Among the greasy and acidic residues that make up most of this binding site, one arginine stands out, a long positive side chain on a helix. The target was a DUF4031 domain-containing protein from Betaproteobacteria, and the binder was a nanobody, a single antibody domain that meets its target mainly through three loops, CDR1 to CDR3. Nothing was measured in the laboratory: the structures and the effects of every edit were computed by a structure prediction model.

The target sequence was: MAVYVDDECIEWRGKVWCHMVADTPEELHIFAARIGLKRVWFQSQSNYPHYDITLSVRGRALQLGAILADRPTLLSCARELKRQIAVQQEVPAAQLTLVF

The starting nanobody was: QVQLVESGGGLVQPGGRLRLSCAASGFISSISLMQWYRQSPGTERELVAAISMRRGLIDYGDSVKGRFTISRDNAKTTVYLEMNSLKPEDTATYYCSADAGIRQYWGRGTQVTVSS

A model of the two together, with the target as the first chain:
């Protein structure tokens, strides 16, 4: 399982940003928390779910084991994340409350 | 396939200035991003400055913003780090890094020591 970052640099509010994704939502959120990102920053409603990260945070991510990825890999990974998130949101509520 | 050579490090007094250079060679047309990192013993490596090679977008680490300036030459083969108002906490090994395709390349580093 892996976490990926790109180098598609976008200037916003005086910082330069790129993207971070991972093979699963669980892995992504655990890694994001480890490098200091807030869960609320996750772009879950995008066609390509991801975290936006500054170049400084990107450097820390790479140091902690994130992998530099090209655009096709990053987009493919983000589409799979969207599919997984959608499946997780379809869990029936009765099954989630079995231990009442 | 990319080689990076840093130069310009040395010993300076607090308040001093240094200019670091990082010369890239090899398949330089594939480089998308060049960066300066620094690391002191016992600390994590941290981003100091970055410049995107195609669009020239620039960013800095918070601790150096306003004191350091990254730039590049017209041929995009060398990046510079102008370091002003140097402090003892800027003492570190400074590494040049380049992203090319899905690989990161690193120089060997150059030592900067700020001491009275």

Residues are numbered sequentially along each chain. The arginine is the target's R58. Near it lay an acidic loop (D7, E8, C9), a second loop (L68, A69, D70) and the helix residues L55, S56, G59 and L62. In the starting model, binder D99 in CDR3 formed a salt bridge with R58 and packed against L68, although it also sat close to D7, which carries the same charge. In CDR1, S32 hydrogen-bonded to D7 and L33 packed against L55. In CDR2, R55 hydrogen-bonded to the backbone of C9, while D59 paired with K15 at the edge of the site.

The first step tested Q104L in CDR3, where Q104 made only slight contact with the target's L62 and L68. Binding-wise, the Q104L variant was predicted to be severely impaired, and the starting design remained the current lead. The model gave no reliable placement for L104, so the contacts could not explain the size of the loss.

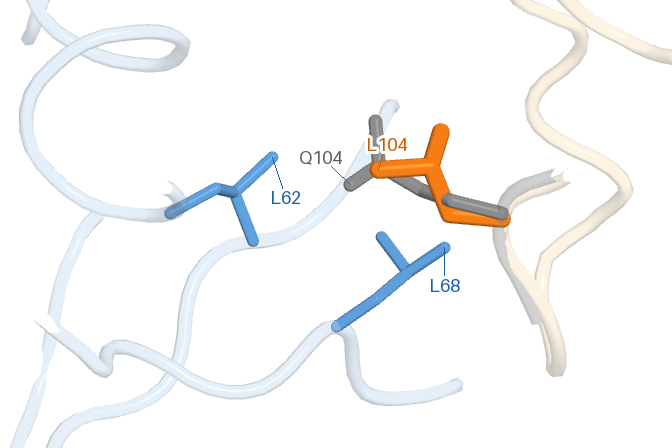
Q104L beside the target's L62 and L68, with the old side chain in gray, the new one in orange, the target's residues in blue, and the variant laid onto the earlier design's pose. These views use one predicted model apiece and draw its polar contacts as dashes; the discussion ignores those that don't recur across predictions.

The second step combined S32K + I58Y + I102Y. S32 had hydrogen-bonded to D7, I58 in CDR2 had grazed V16, and I102 in CDR3 had packed on A69 and D70. Introducing the three edits together was predicted to lower affinity for the target, and they were not kept. K32 did form a salt bridge with D7, and Y102 reached L68 as well as A69 and D70. Elsewhere, however, binder K65 came close to the target's K15, and repulsion between these like charges may have contributed.

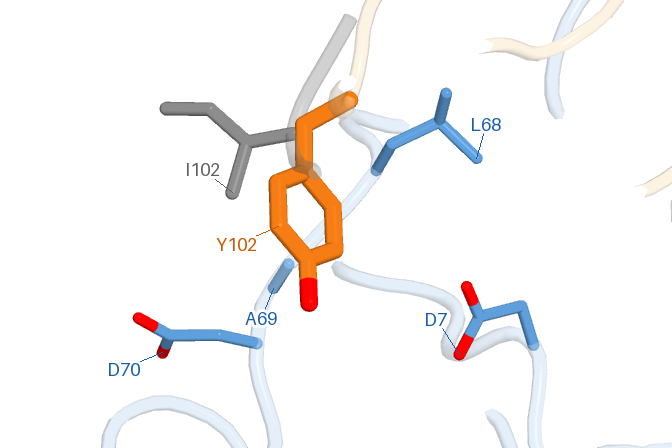
I102Y with the target's D7, L68, A69 and D70.

The third step kept I58Y + I102Y but joined them to L33I, leaving S32 in place. L33 had packed on L55 alone. As a result of L33I + I58Y + I102Y, predicted affinity toward the target was gained, and this design became the current lead. I33 packed on D7, C9 and L55, and Y37 gained a hydrogen bond to the backbone of G59. Since both tyrosines had also been present in the second step, the difference lay at positions 32 and 33; the branched I33 may have suited this small greasy patch better.

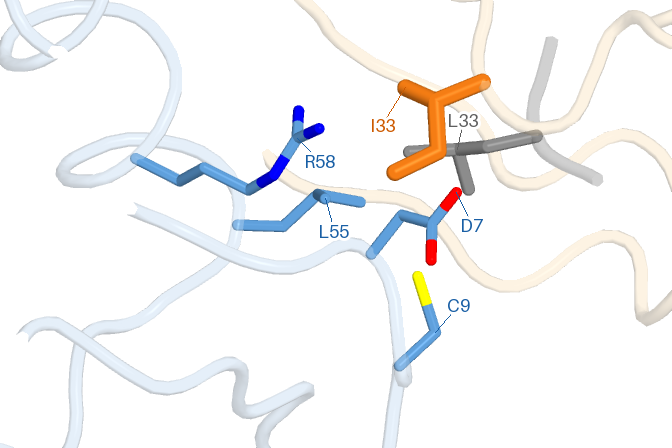
L33I with the target's D7, C9, L55 and R58.

The fourth step was the single edit D99E. D99 held its salt bridge with R58 and packed on L68. So, D99E versus the current lead: the variant was predicted to bind tighter, and it took over as the lead. E99 kept both contacts while S32 and I33 lost some of theirs, so the contacts did not account for the gain. The longer acid may simply have met R58 more comfortably.

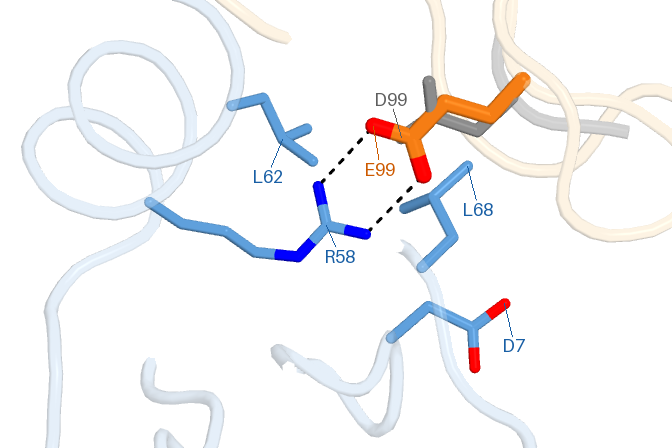
D99E with the target's D7, R58, L62 and L68.

The fifth step returned to Q104L, now in the improved background, where Q104 still only grazed L62 and L68. Binding-wise, the Q104L variant was predicted to be essentially unchanged, and the lead stayed as it was. L104 made the same light contacts as the glutamine, which suggests that this position contributed little here. The harm predicted in the first step therefore depended on the background.

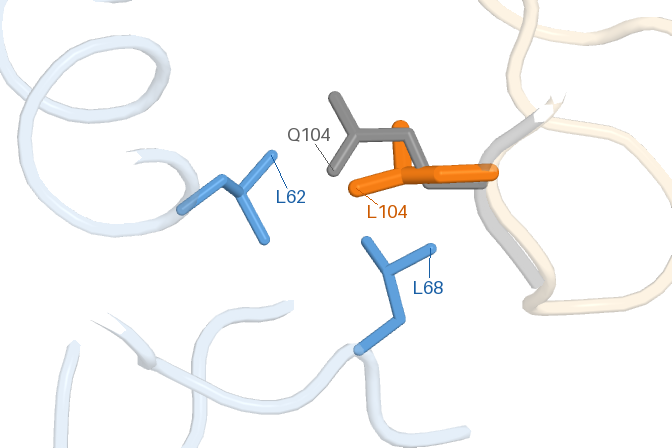
Q104L, in the later background, with the target's L62 and L68.

The sixth step combined S52T + R55G + R103K. S52 lay lightly against C9 and L55, R55 hydrogen-bonded to the backbone of C9, and R103 brushed L68. Introducing this set was predicted to keep affinity for the target about the same, and it was not adopted. G55 had no steady contact, T52 touched only L55, and K103 stayed near L68. Either the R55 contact mattered little in this background, or the other edits offset its loss.

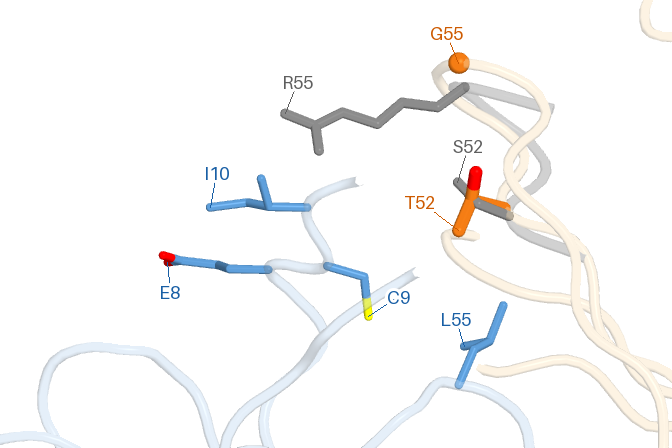
S52T and R55G with the target's E8, C9, I10 and L55.

The seventh step kept S52T + R103K, restored R55 and added S32K. S32 had only slight contact with D7. As a result of S32K + S52T + R103K, predicted affinity toward the target was gained, and the design became the current lead. K32 formed a salt bridge with D7, and T52 and R55 both packed on C9. The new charge pair may have helped, though the same pair had appeared in the losing second step, so its value seemed to depend on its surroundings.

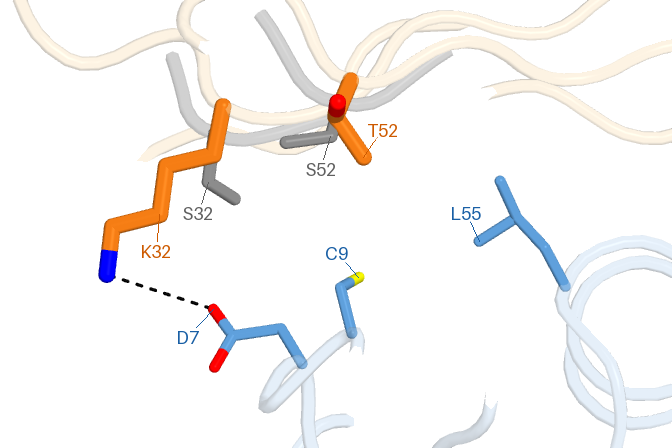
S32K and S52T with the target's D7, C9 and L55.

The eighth step trimmed three side chains: I33V + I51V + Y102F. I33 lay lightly against D7, C9, L55 and R58, I51 brushed L55, and Y102 packed on L68, A69 and D70. So, this variant versus the current lead: it was predicted to bind far weaker, and it was dropped. F102 kept the contacts of Y102 and added D7, but V33 touched only R58, and T52 and R55 lost their packing on C9. The smaller side chains may have filled the greasy patch less well.

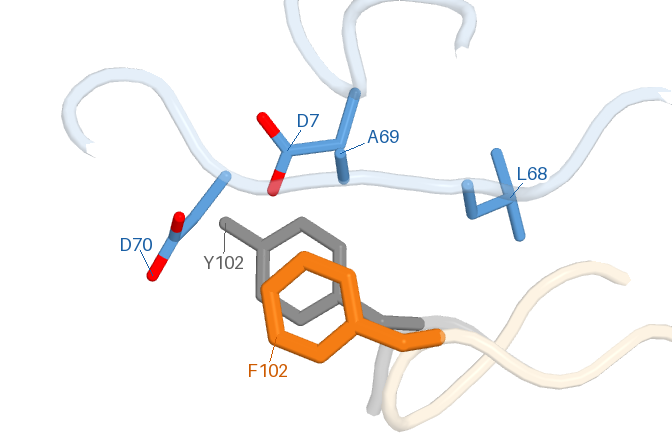
Y102F with the target's D7, L68, A69 and D70.

The ninth step was R55K + Y102F + K103N. R55 hydrogen-bonded to the backbone of E8 and C9 and packed on C9, Y102 packed as before, and K103 grazed L68. Binding-wise, the variant was predicted to be impaired, and the lead was retained. F102 and N103 kept the contacts of the residues they replaced, whereas K55 had no steady contact. Lysine keeps the positive charge but lacks arginine's broad, flat end group, which may be why it did not hold this spot.

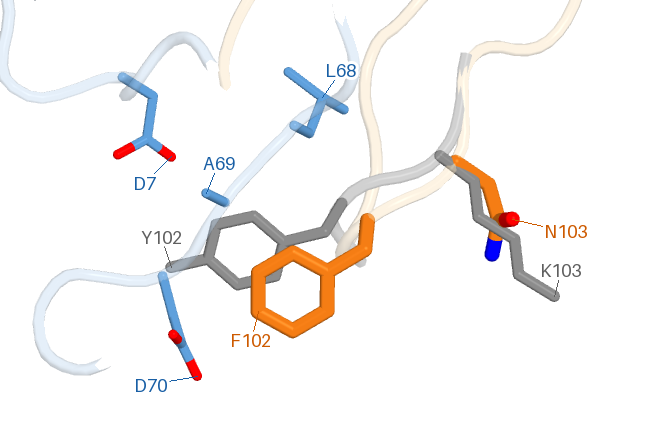
Y102F and K103N with the target's D7, L68, A69 and D70.

The tenth step was T52N + D59E + E99P. T52 packed on C9, and E99 held R58 and L68. D59, no longer at K15 as in the starting model, packed on L55 and S56 and hydrogen-bonded to both the side chain and the backbone of S56. Introducing these edits was predicted to lower affinity for the target greatly, and the lead stood. No trustworthy arrangement emerged, so the edits could not be separated, but proline cannot supply the negative charge that E99 offered R58.

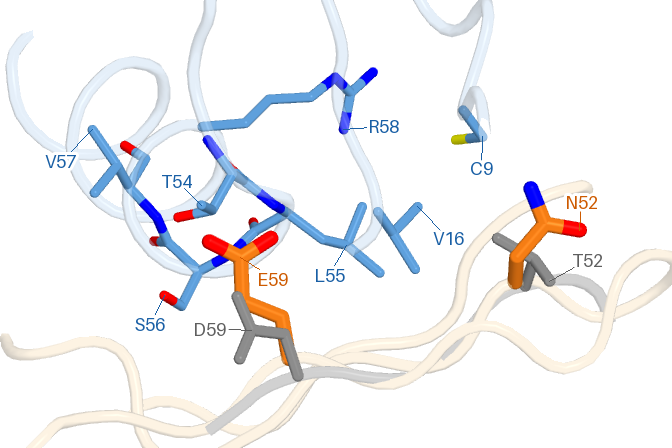
T52N and D59E with the target's C9, V16, T54, L55, S56, V57 and R58, the variant laid onto the earlier design's pose.

The eleventh step was Y58T + E99D + Y102N. Y58 grazed V16 and L55, E99 paired with R58, and Y102 covered L68, A69 and D70. As a result of the three edits, much of the predicted affinity toward the target was lost, and they were rejected. D99 kept its salt bridge and T58 its light contacts. N102 hydrogen-bonded to D70 but no longer packed on L68 or A69, and a small polar side chain probably covered that greasy surface poorly.

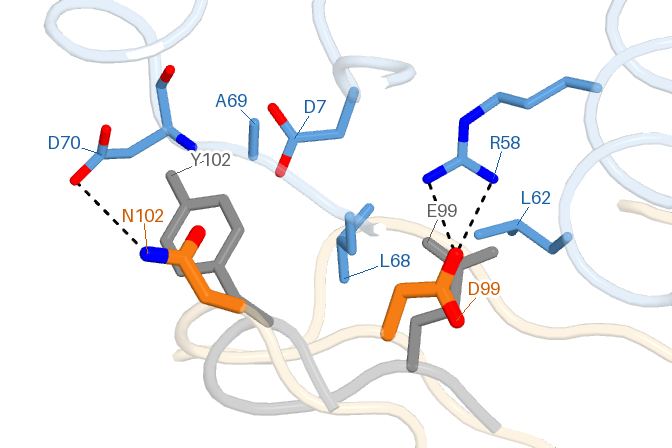
E99D and Y102N with the target's D7, R58, L62, L68, A69 and D70.

The twelfth step was I51M + E99T + Y102W, at positions that touched L55, R58 with L68, and the L68 to D70 loop. So, this variant versus the current lead: it was predicted to bind far weaker, and the lead held. W102 packed on the same residues as Y102, and M51 still brushed L55. T99 kept a hydrogen bond to R58 but, being uncharged, could not form a salt bridge, which may have been part of the cost.

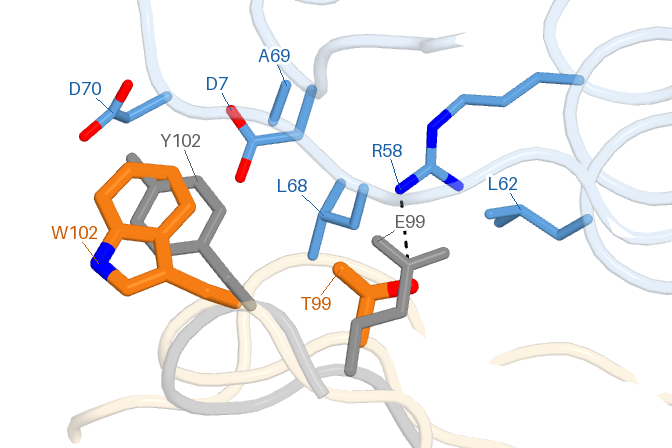
E99T and Y102W with the target's D7, R58, L62, L68, A69 and D70.

The thirteenth step tested position 99 alone with E99G, removing the side chain that held R58 and packed on L68. Binding-wise, the E99G variant was predicted to be impaired, and the lead was unchanged. G99 only grazed L68, and R55 lost its contacts with E8 and C9. With no other edit present, the loss could be assigned to this position, most simply to the missing charge and bulk.

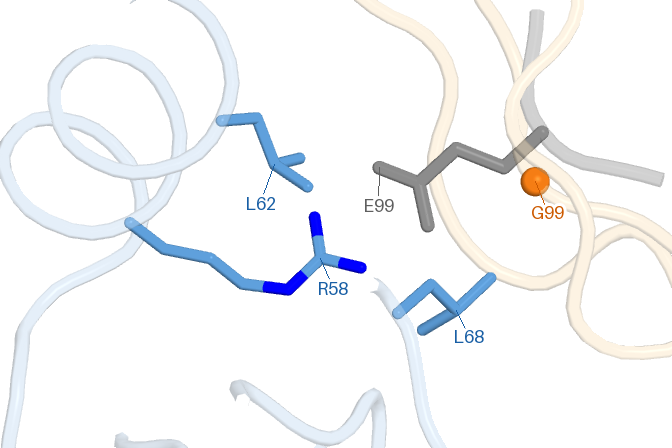
E99G with the target's R58, L62 and L68.

The fourteenth step was T52Y + D59S + E99I, replacing the residues that met C9, L55 with S56, and R58 with L68. Introducing them was predicted to lower affinity for the target greatly, and none was kept. Again the model offered no dependable pose, so no single edit could be blamed. Isoleucine has bulk but no charge for R58.

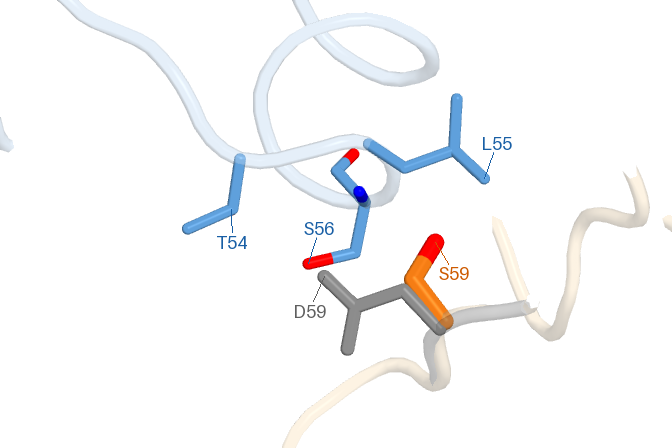
D59S with the target's T54, L55 and S56, the variant laid onto the earlier design's pose.

The fifteenth step was K32P + L57K + Y102H. K32 held D7 by a salt bridge, L57 in CDR2 packed on E11 and V16, and Y102 packed on its usual loop. As a result of these edits, predicted affinity toward the target was largely lost, and the lead survived. K57 gained a salt bridge with E11, and H102 hydrogen-bonded to D7, but P32 touched nothing steadily and H102 left L68 and A69. The new polar contacts apparently did not repay what was given up.

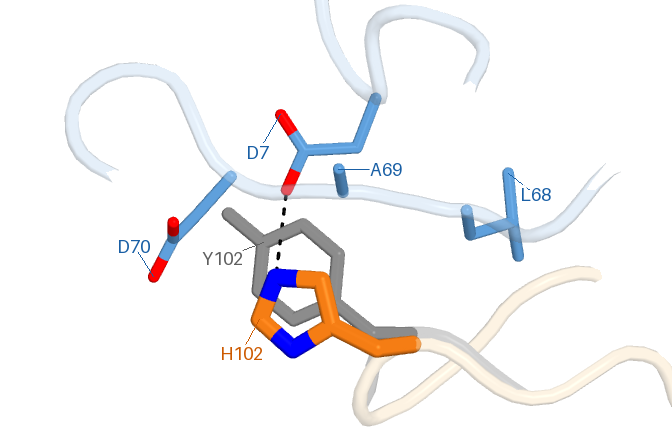
Y102H with the target's D7, L68, A69 and D70.

The sixteenth step was I33L + Y58T + Y102L. I33 and Y58 made light contacts, the former around D7, C9, L55 and R58, the latter at V16 and L55, while Y102 packed on L68, A69 and D70. So, this variant versus the current lead: it was predicted to bind far weaker, and it was set aside. L33 packed on L55 and L102 still covered its loop, but T58 lost contact and Y37 lost its hydrogen bond to G59. Greasy bulk at 102 was evidently not enough to rescue the set.

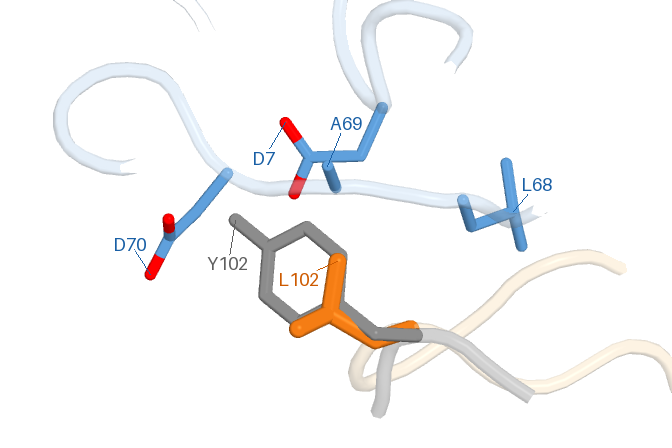
Y102L with the target's D7, L68, A69 and D70.

The seventeenth step was Y58F + D59G + Y102F. Y58 grazed V16 and L55, D59 held L55 and S56, and Y102 packed on its loop. Binding-wise, the variant was predicted to be severely impaired, and the lead was not replaced. No reliable pose was found. Glycine removed every side-chain contact D59 could make, a plausible but unisolated cause.

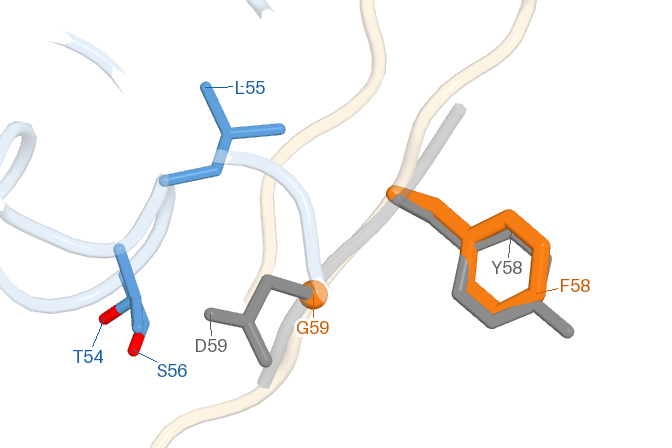
Y58F and D59G with the target's T54, L55 and S56, the variant laid onto the earlier design's pose.

The best design overall was therefore the one from the seventh step, carrying S32K + L33I + S52T + I58Y + D99E + I102Y + R103K. It was predicted to bind far tighter than the starting nanobody, with a confidently modelled interface.

The final sequence was: QVQLVESGGGLVQPGGRLRLSCAASGFISSIKIMQWYRQSPGTERELVAAITMRRGLYDYGDSVKGRFTISRDNAKTTVYLEMNSLKPEDTATYYCSAEAGYKQYWGRGTQVTVSS

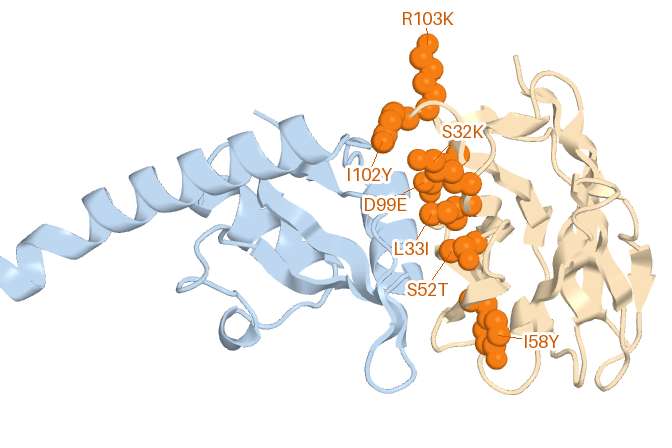
The whole final complex, with the target in pale blue, the binder in pale orange, and the side chains that differ from the start as orange spheres.

Taken together, the predictions favored a binder that answered R58 with a negative charge. Position 99 gave the clearest evidence: glutamate was predicted to be better than aspartate in one single edit and better than glycine in another. Proline, threonine and isoleucine also appeared only in losing sets.

At position 102, the predictions favored tyrosine against L68, A69 and D70. Phenylalanine, tryptophan, leucine, histidine and asparagine all fell in losing sets, but never alone, so the preference is likely rather than proven. At position 33, isoleucine was favored over leucine and valine with the same reservation.

Position 32 suited a lysine facing D7, but only in the later background. D59, which held L55 and S56, was best left alone: glutamate, serine and glycine there all belonged to sets predicted to fail badly. Threonine at 52 and arginine at 55 together covered C9 in the best design, though R55G in an earlier background cost nothing visible. Position 104 tolerated either glutamine or leucine once the surrounding interface had improved.

What the predictions advised against was leaving R58 without an acidic partner, replacing Y102 with a small polar residue, and disturbing D59. They also showed that a new salt bridge, such as the one from K57 to E11, did not guarantee a gain.